# Tuning a nanobody against an Acinetobacter oxidoreductase

A phenylalanine sits in a short loop between two strands of the target, an SgcJ/EcaC family oxidoreductase from Acinetobacter. The site around its aromatic ring takes in those strands, a stretch of helix and two further loops. The binder is a nanobody, whose three variable loops are called CDR1, CDR2 and CDR3.

Target sequence: MAKATVPEQIPYLFQTAWNEHDIAGFASLFCKDASFVNRFGHYVKGIKEIVALHRPIHETIYRDSTLQNEIIELSPITDEVVIIHFWSRLTAGLAHPAGVHQVDTLILAVLCKQNGSWLIRALENVTLTNPRTGEAILRDN

Starting nanobody: QVQLQESGGGLVQAGGSLRLSCAASGNTYFLYLMGWYRQAPGKEREFVAAIYINGDTYYADSVKGRFTISRDNAKNTVYLQMNSLKPEDTAVYYCASLEFNYWGQGTQVTVSS

Predicted structure:
Amino acid sequence: MAKATVPEQIPYLFQTAWNEHDIAGFASLFCKDASFVNRFGHYVKGIKEIVALHRPIHETIYRDSTLQNEIIELSPITDEVVIIHFWSRLTAGLAHPAGVHQVDTLILAVLCKQNGSWLIRALENVTLTNPRTGEAILRDN
Amino acid sequence: QVQLQESGGGLVQAGGSLRLSCAASGNTYFLYLMGWYRQAPGKEREFVAAIYINGDTYYADSVKGRFTISRDNAKNTVYLQMNSLKPEDTAVYYCASLEFNYWGQGTQVTVSS
């Protein structure tokens, strides 16, 4: 499994694991005790729970989905702790009951270096939302 | 959190009908997209039907025209009306909240020839 030797690789390794629907590769990006908040505000903790949150959607509604990620900013805190912000565009495919559509989110991740590799210690995902209506929107629209 | 409880499964002869129910309790925020999946012994779980909170419905090709998904938002209950049942519809049927990974325990449907 690919490992992040620099923190900037994490958004793209995340995207690759998602696009290959490789749940083991996806799980390997996280610290054992990582926290994860999905775009709906659903909080889970630990690799077991992160896998449980993702495996069913990769077998069903998102099995043909893709992510396209774009780094906004990398903010070093220490030599072993980095905060990273990145855009994430989810494209749902025909496996989704609603058909092809896109969702844009902004991800904050706290990354920690362990044994020469960078891992996700905490991740929060926020859907871009029209503040007036509460509806999801896309960037640059 | 949400809990999902299926009911209405059973044994039916080919050509018959059954109506499954899925009662939901807990935080209704999680009932945005509800669906039915089924799993026969030794096979992977497969999609059957889904319904959004606004009533939009979606079906697997294998059940179109025979199965109807519906919901009663006042009762937080989702239904699957299954008509013209075939032996190949035999499976455990699971209700799910699809975006949030909440699943019921399943209800057995057995269609005899």

Residues are numbered sequentially along each chain, not by an antibody scheme. All structures and binding outcomes here come from computation, and none from measurement. Each step mutates the nanobody and compares it with the reference, the best design so far. The first reference is the starting sequence, which has no reliably modelled position on the target.

## CDR2 and the loops around it

Step 1 makes the mutation Tyr52Gly in CDR2, and predicted binding improves. The nanobody now settles into a definite pose, although Gly52 itself makes no lasting contact with the target. The benefit may come from removing an obstructing ring or from giving the loop more freedom. This design becomes the reference.

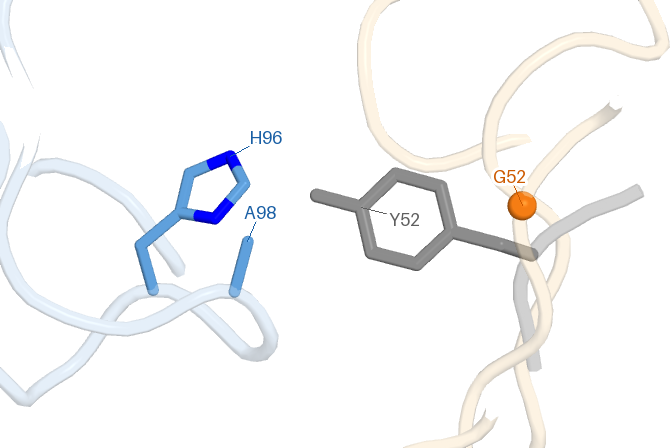
Tyr52Gly near target His96 and Ala98, with the old side chain in gray, the new one in orange and target residues in blue. Each close-up shows one of several predicted models, with close polar atoms joined by dashes; some don't hold up in repeat predictions, and the text doesn't count them.

In step 2, two changes are made to the binder, Phe30Asn in CDR1 and Tyr102Phe in CDR3, and the predicted outcome is a steep decline. In the reference, Phe30 has no consistent partner and Tyr102 only grazes the target's His42. The variant cannot be placed with confidence, and such sparse contacts do not explain why. The pair is discarded.

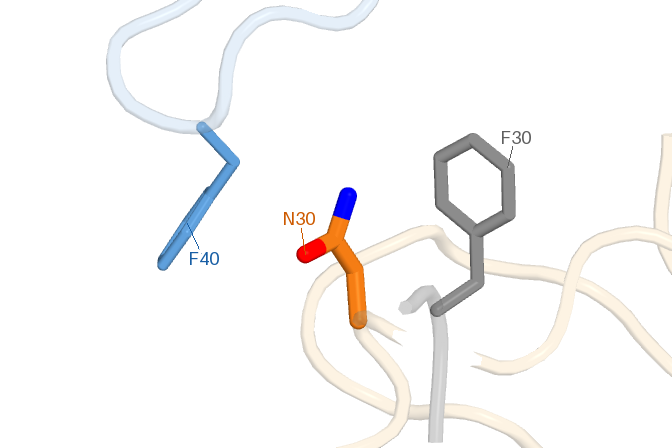
Phe30Asn near target Phe40, with the variant laid onto the reference pose.

The complex bearing Tyr32Asn, in step 3, is likely looser than the reference. Tyr32 in CDR1 rests against the target's Phe40, the loop phenylalanine, whereas the asparagine variant has no dependable pose. At this stage the design may need the contact between the two rings to stay in position, and Tyr32 is kept.

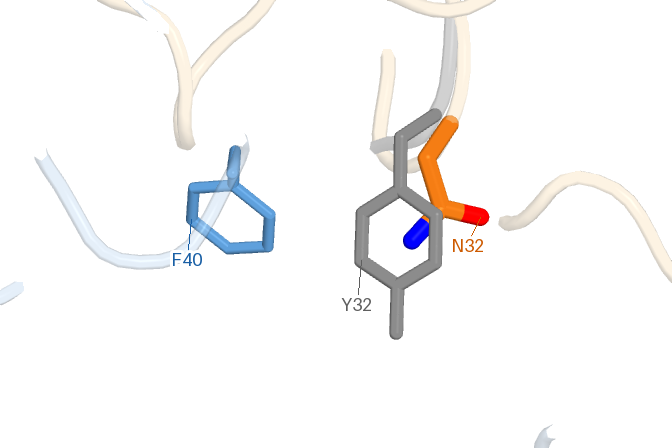
Tyr32Asn beside target Phe40.

Step 4 combines Phe30Asn with Phe100Asn and, with the reference as the baseline, lowers predicted affinity. Phe100 in CDR3 lies against the target's Phe40 and His42, while Phe30 has no regular contact. With both rings replaced, the pose becomes uncertain. Lost packing is a possible cause, but this step cannot separate the two mutations, and neither is adopted.

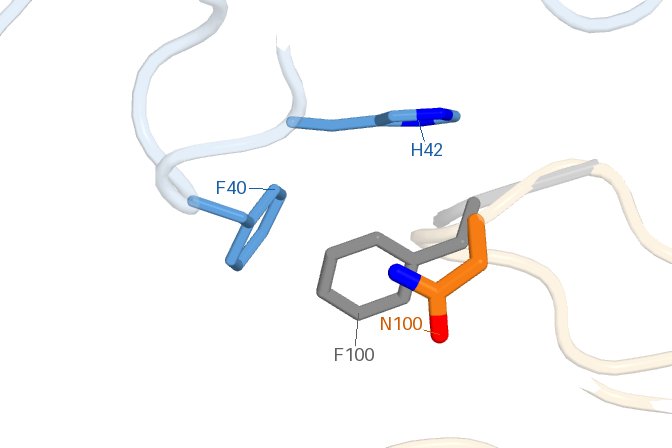
Phe100Asn near target Phe40 and His42, with the variant laid onto the reference pose.

In step 5, the Tyr58Phe mutation compromises predicted affinity. Tyr58 in CDR2 lies against the target's Pro97 and Ala98, and aromatic rings generally stack well on proline. Phenylalanine keeps the ring and lacks only the hydroxyl, yet no clear pose emerges. The packing contacts do not account for this, and Tyr58 stays.

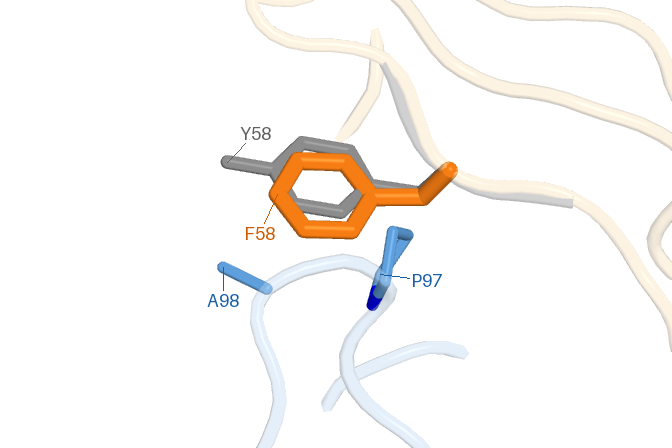
Tyr58Phe near target Pro97 and Ala98, with the variant laid onto the reference pose.

## CDR3 between the strands and the helix

Due to Tyr102Phe, tried alone in step 6, the modelled interaction is undermined. Tyr102 merely brushes the target's His42, so it is unclear why removing its hydroxyl leaves the pose unresolved. The decline is smaller than in step 2, suggesting that Phe30Asn adds to the cost there. The reference stands.

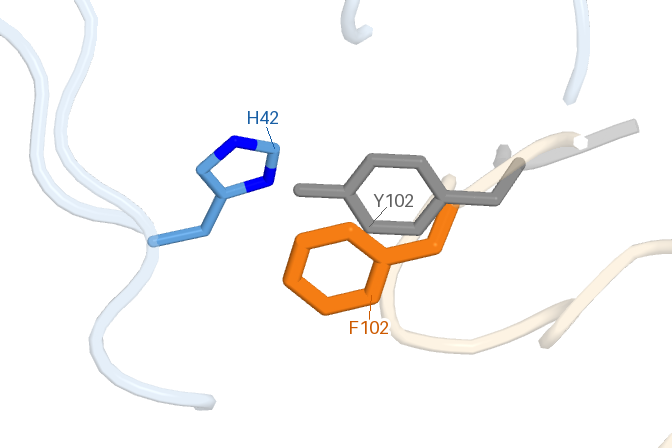
Tyr102Phe beside target His42.

Step 7 pairs Phe30Asn with Asn101Gly, and the prediction is improved binding. Asn101 in CDR3 hydrogen-bonds to the backbone of the target's Ala52 and packs against Pro56, both in the helix. Gly101 only skims Pro56 and Ile57. Position 30 still has no stable partner, and the binder's Tyr29 loses its packing on Phe40 and its hydrogen bond to that residue's backbone.

Lost contacts cannot by themselves explain a gain. Glycine may let CDR3 sit more comfortably against the helix, but neither mutation is tested alone, so the credit belongs to the pair. Both enter the reference.

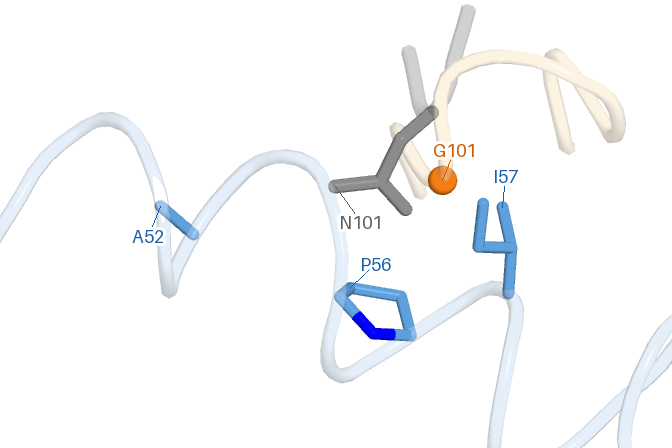
Asn101Gly beside target Ala52, Pro56 and Ile57.

In step 8 the change is again Tyr102Phe, and the predicted outcome is essentially no difference. In the updated reference, Tyr102 both packs on the target's His42 and hydrogen-bonds to it. Phenylalanine preserves the packing and gives up the bond, which suggests that the ring matters more than the hydroxyl in this setting. With nothing gained, Tyr102 remains.

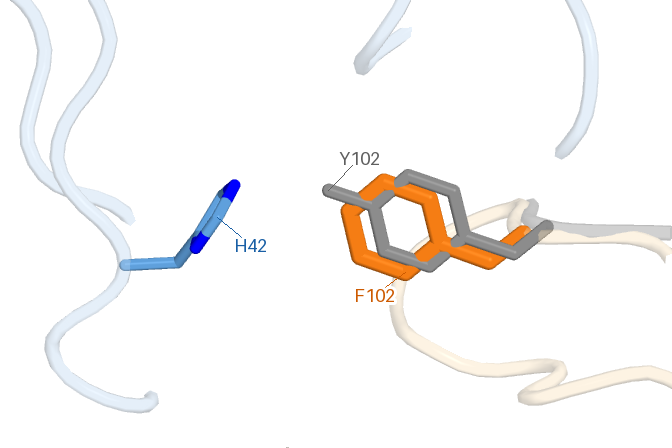
Tyr102Phe next to target His42.

The complex bearing Phe100Asn, in step 9, is likely much tighter than the reference. Like the phenylalanine, Asn100 packs on the target's Phe40 and His42, but its amide also forms a hydrogen bond to Asn38. The binder's Tyr29 gains packing on the target's Gly41, a hydrogen bond to the Gly41 backbone, and another from its own backbone to His42. The binder's Glu99 loses its packing on the target's Tyr62.

A smaller, polar side chain seems to satisfy Asn38 while letting CDR1 settle against the strand. The mutation is carried forward, although it belongs to a losing pair in step 4, where the background differs.

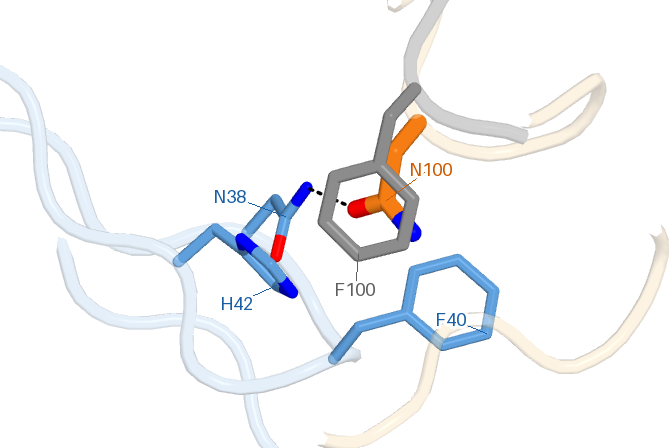
Phe100Asn among target Asn38, Phe40 and His42.

Measured against this new baseline in the model, step 10's Gly101Trp sharply lowers predicted affinity. Gly101 lies in light contact with the target's Ala52, Leu53, Pro56 and Ile57. These nonpolar helix residues might seem to invite a large hydrophobic partner, but the tryptophan variant finds no convincing pose. There is probably too little room, and glycine is retained.

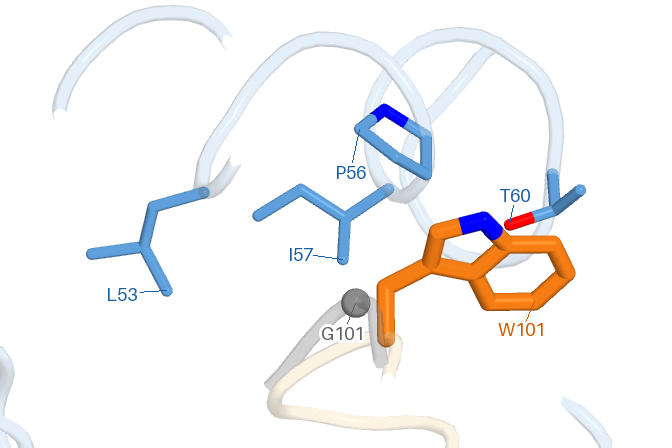
Gly101Trp near target Leu53, Pro56, Ile57 and Thr60.

In step 11, the Gly101Val mutation severely compromises predicted affinity. Valine is far smaller than tryptophan, yet glycine's light touch on the helix again gives way to an uncertain pose. Even a small branched side chain may crowd the helix, or the loop may need a backbone shape that glycine adopts easily. Gly101 stays.

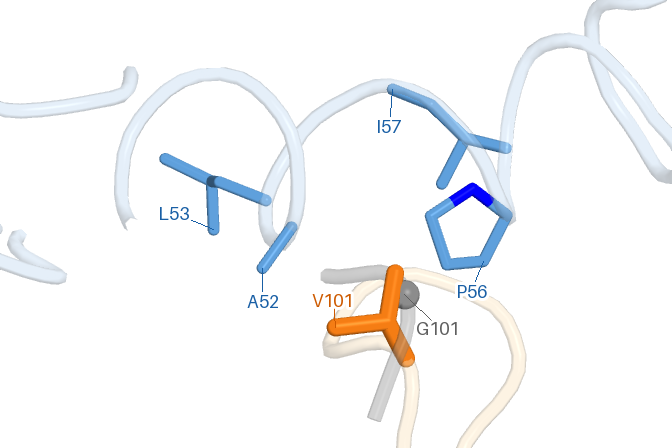
Gly101Val near target Ala52, Leu53, Pro56 and Ile57.

Due to Leu31Ile and Asn100Phe together, in step 12, the modelled interaction is greatly weakened. Leu31 in CDR1 grazes the target's His42, while Ile31 holds no steady contact. Phe100 still packs on Phe40 and His42 but cannot hydrogen-bond to Asn38. The binder's Tyr29 also loses its packing on the target's Gly41, and Tyr102 its packing on Leu53.

Because Asn100Phe reverses step 9, it probably explains much of the decline, leaving the share of Leu31Ile unknown. Both are dropped.

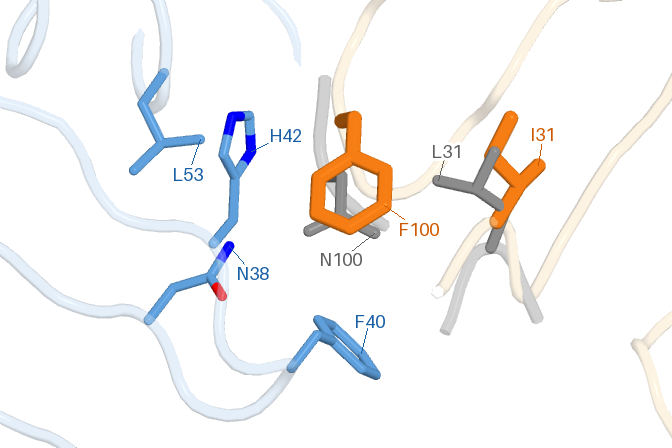
Asn100Phe and Leu31Ile, with target Asn38, Phe40, His42 and Leu53.

Step 13 introduces Asn100Lys and Gly101Arg, and predicted binding is far weaker. Two long, positively charged side chains replace the amide that bonds to the target's Asn38 and the glycine that skims its helix, and no trustworthy pose results. Crowding would fit steps 10 and 11, but the effects of size and charge at the two positions cannot be untangled. The reference is unchanged.

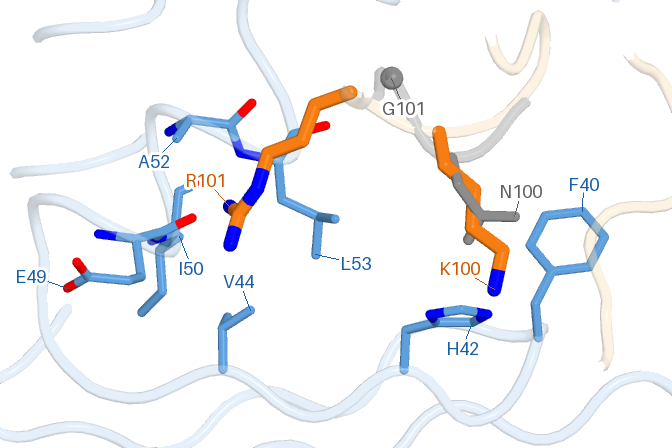
Asn100Lys and Gly101Arg laid onto the reference pose, near target residues including Phe40, His42, Ala52 and Leu53.

The change in step 14 is Tyr102His, and the predicted outcome is a large decline. Tyr102 hydrogen-bonds to the target's His42 and packs on both His42 and Leu53, whereas His102 maintains no contact. The binder's Tyr29 also loses its hydrogen bonds to Gly41 and His42 and its packing on Gly41, though Glu99 regains the target's Tyr62.

Taken with step 8, this suggests that the position needs a six-membered aromatic ring, for which the smaller, more polar histidine is a poor substitute. Tyr102 is kept.

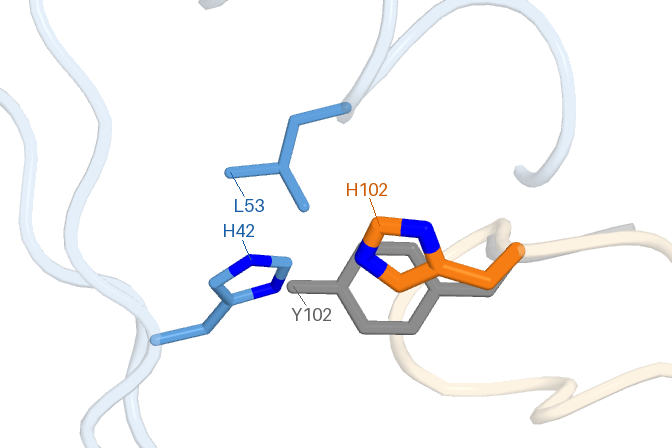
Tyr102His near target His42 and Leu53.

## The target loops at Phe40, Ile61 and Pro97

The complex bearing Glu99Leu, in step 15, is likely far looser than the reference. Glu99 in CDR3 forms a salt bridge with the target's Arg39, hydrogen-bonds to His96 and packs on Phe40 and Ile61, thereby linking three target loops. Leucine could supply packing but neither polar interaction, and the variant has no reliable pose. The carboxylate appears to be an anchor, and Glu99 stays.

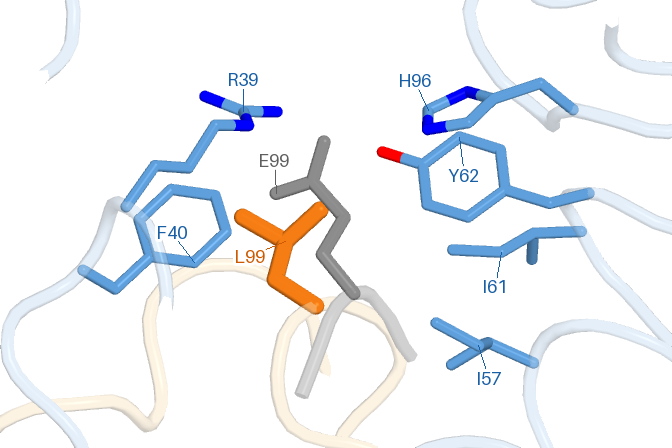
Glu99Leu among target Arg39, Phe40, Ile57, Ile61, Tyr62 and His96.

Step 16 returns to Tyr32Asn, which raises predicted affinity above the current baseline. Asn32 packs on the target's Phe40, just as the tyrosine does. Elsewhere, Glu99 gains packing on the target's Tyr62, and Asn100 loses its packing on His42. These small shifts do not clearly explain the gain.

The same mutation loses in step 3, so context matters. With CDR3 remodelled, the pose may no longer depend on a large ring here. Asn32 joins the reference.

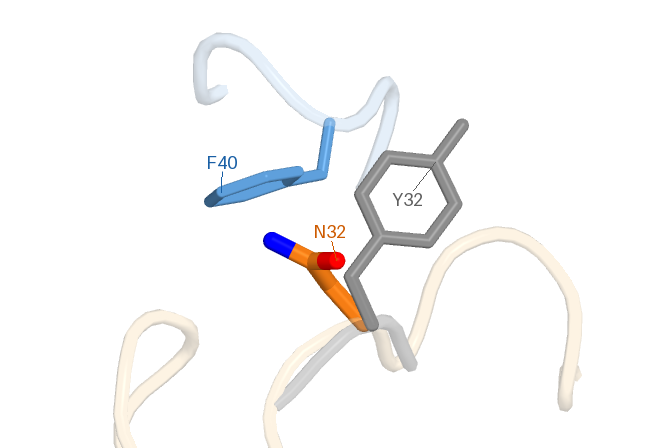
Tyr32Asn against target Phe40.

In step 17, the Leu98Ile mutation compromises predicted affinity. The binder's Leu98 packs on the target's Ile61 and Pro97, but isoleucine, which branches closer to the backbone, reaches only Ile61. The binder's Ala50 also loses contact with Pro97, and Glu99 with Tyr62. The two side chains are equal in size, so shape is the likely cause, and Leu98 is retained.

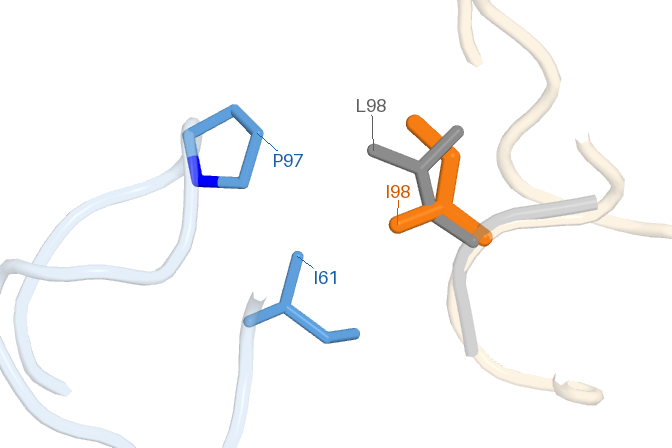
Leu98Ile beside target Ile61 and Pro97.

## The assembled interface

The best design is the one from step 16, which carries Phe30Asn, Tyr32Asn, Tyr52Gly, Phe100Asn and Asn101Gly. It is predicted to bind far better than the starting nanobody, with a confidently modelled interface.

Final nanobody: QVQLQESGGGLVQAGGSLRLSCAASGNTYNLNLMGWYRQAPGKEREFVAAIGINGDTYYADSVKGRFTISRDNAKNTVYLQMNSLKPEDTAVYYCASLENGYWGQGTQVTVSS

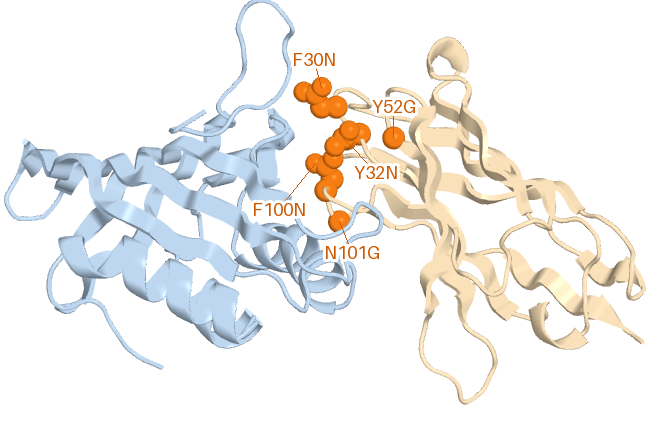
The final complex, with the target in pale blue, the binder in pale orange and side chains that differ from the start as orange spheres.

## What this target wants from a binder

The predictions favor a binder that surrounds the target's Phe40 with modestly sized polar side chains. Asn30, Asn32, Glu99 and Asn100 all pack on it, and three of them also make specific bonds. Glu99 pairs with the target's Arg39 and hydrogen-bonds to Tyr62 and His96, Asn100 bonds to Asn38, and Asn30 in this final model bonds to the Phe40 backbone.

Aromatic and nonpolar residues are favored around this center. The binder's Tyr29 lies along the target's Gly41 and His42, and Tyr102 spans His42 and Leu53. Leu98 bridges the target's Ile61 and Pro97, with the binder's Leu33, Phe47, Ala50 and Tyr58 also gathered around that proline. Framework residues Tyr37 and Trp103 cover the target's Thr60. At binder positions 52 and 101, glycine fares best among the residues tried.

The predictions argue against bulk or branching at binder position 101, a nonpolar replacement for Glu99, a return to phenylalanine at 100, histidine at 102, isoleucine at 98 and removal of the Tyr58 hydroxyl. They also favor retesting a rejected mutation once its surroundings change, since the asparagines at 32 and 100 are predicted to help only after CDR1 and CDR3 have been altered elsewhere.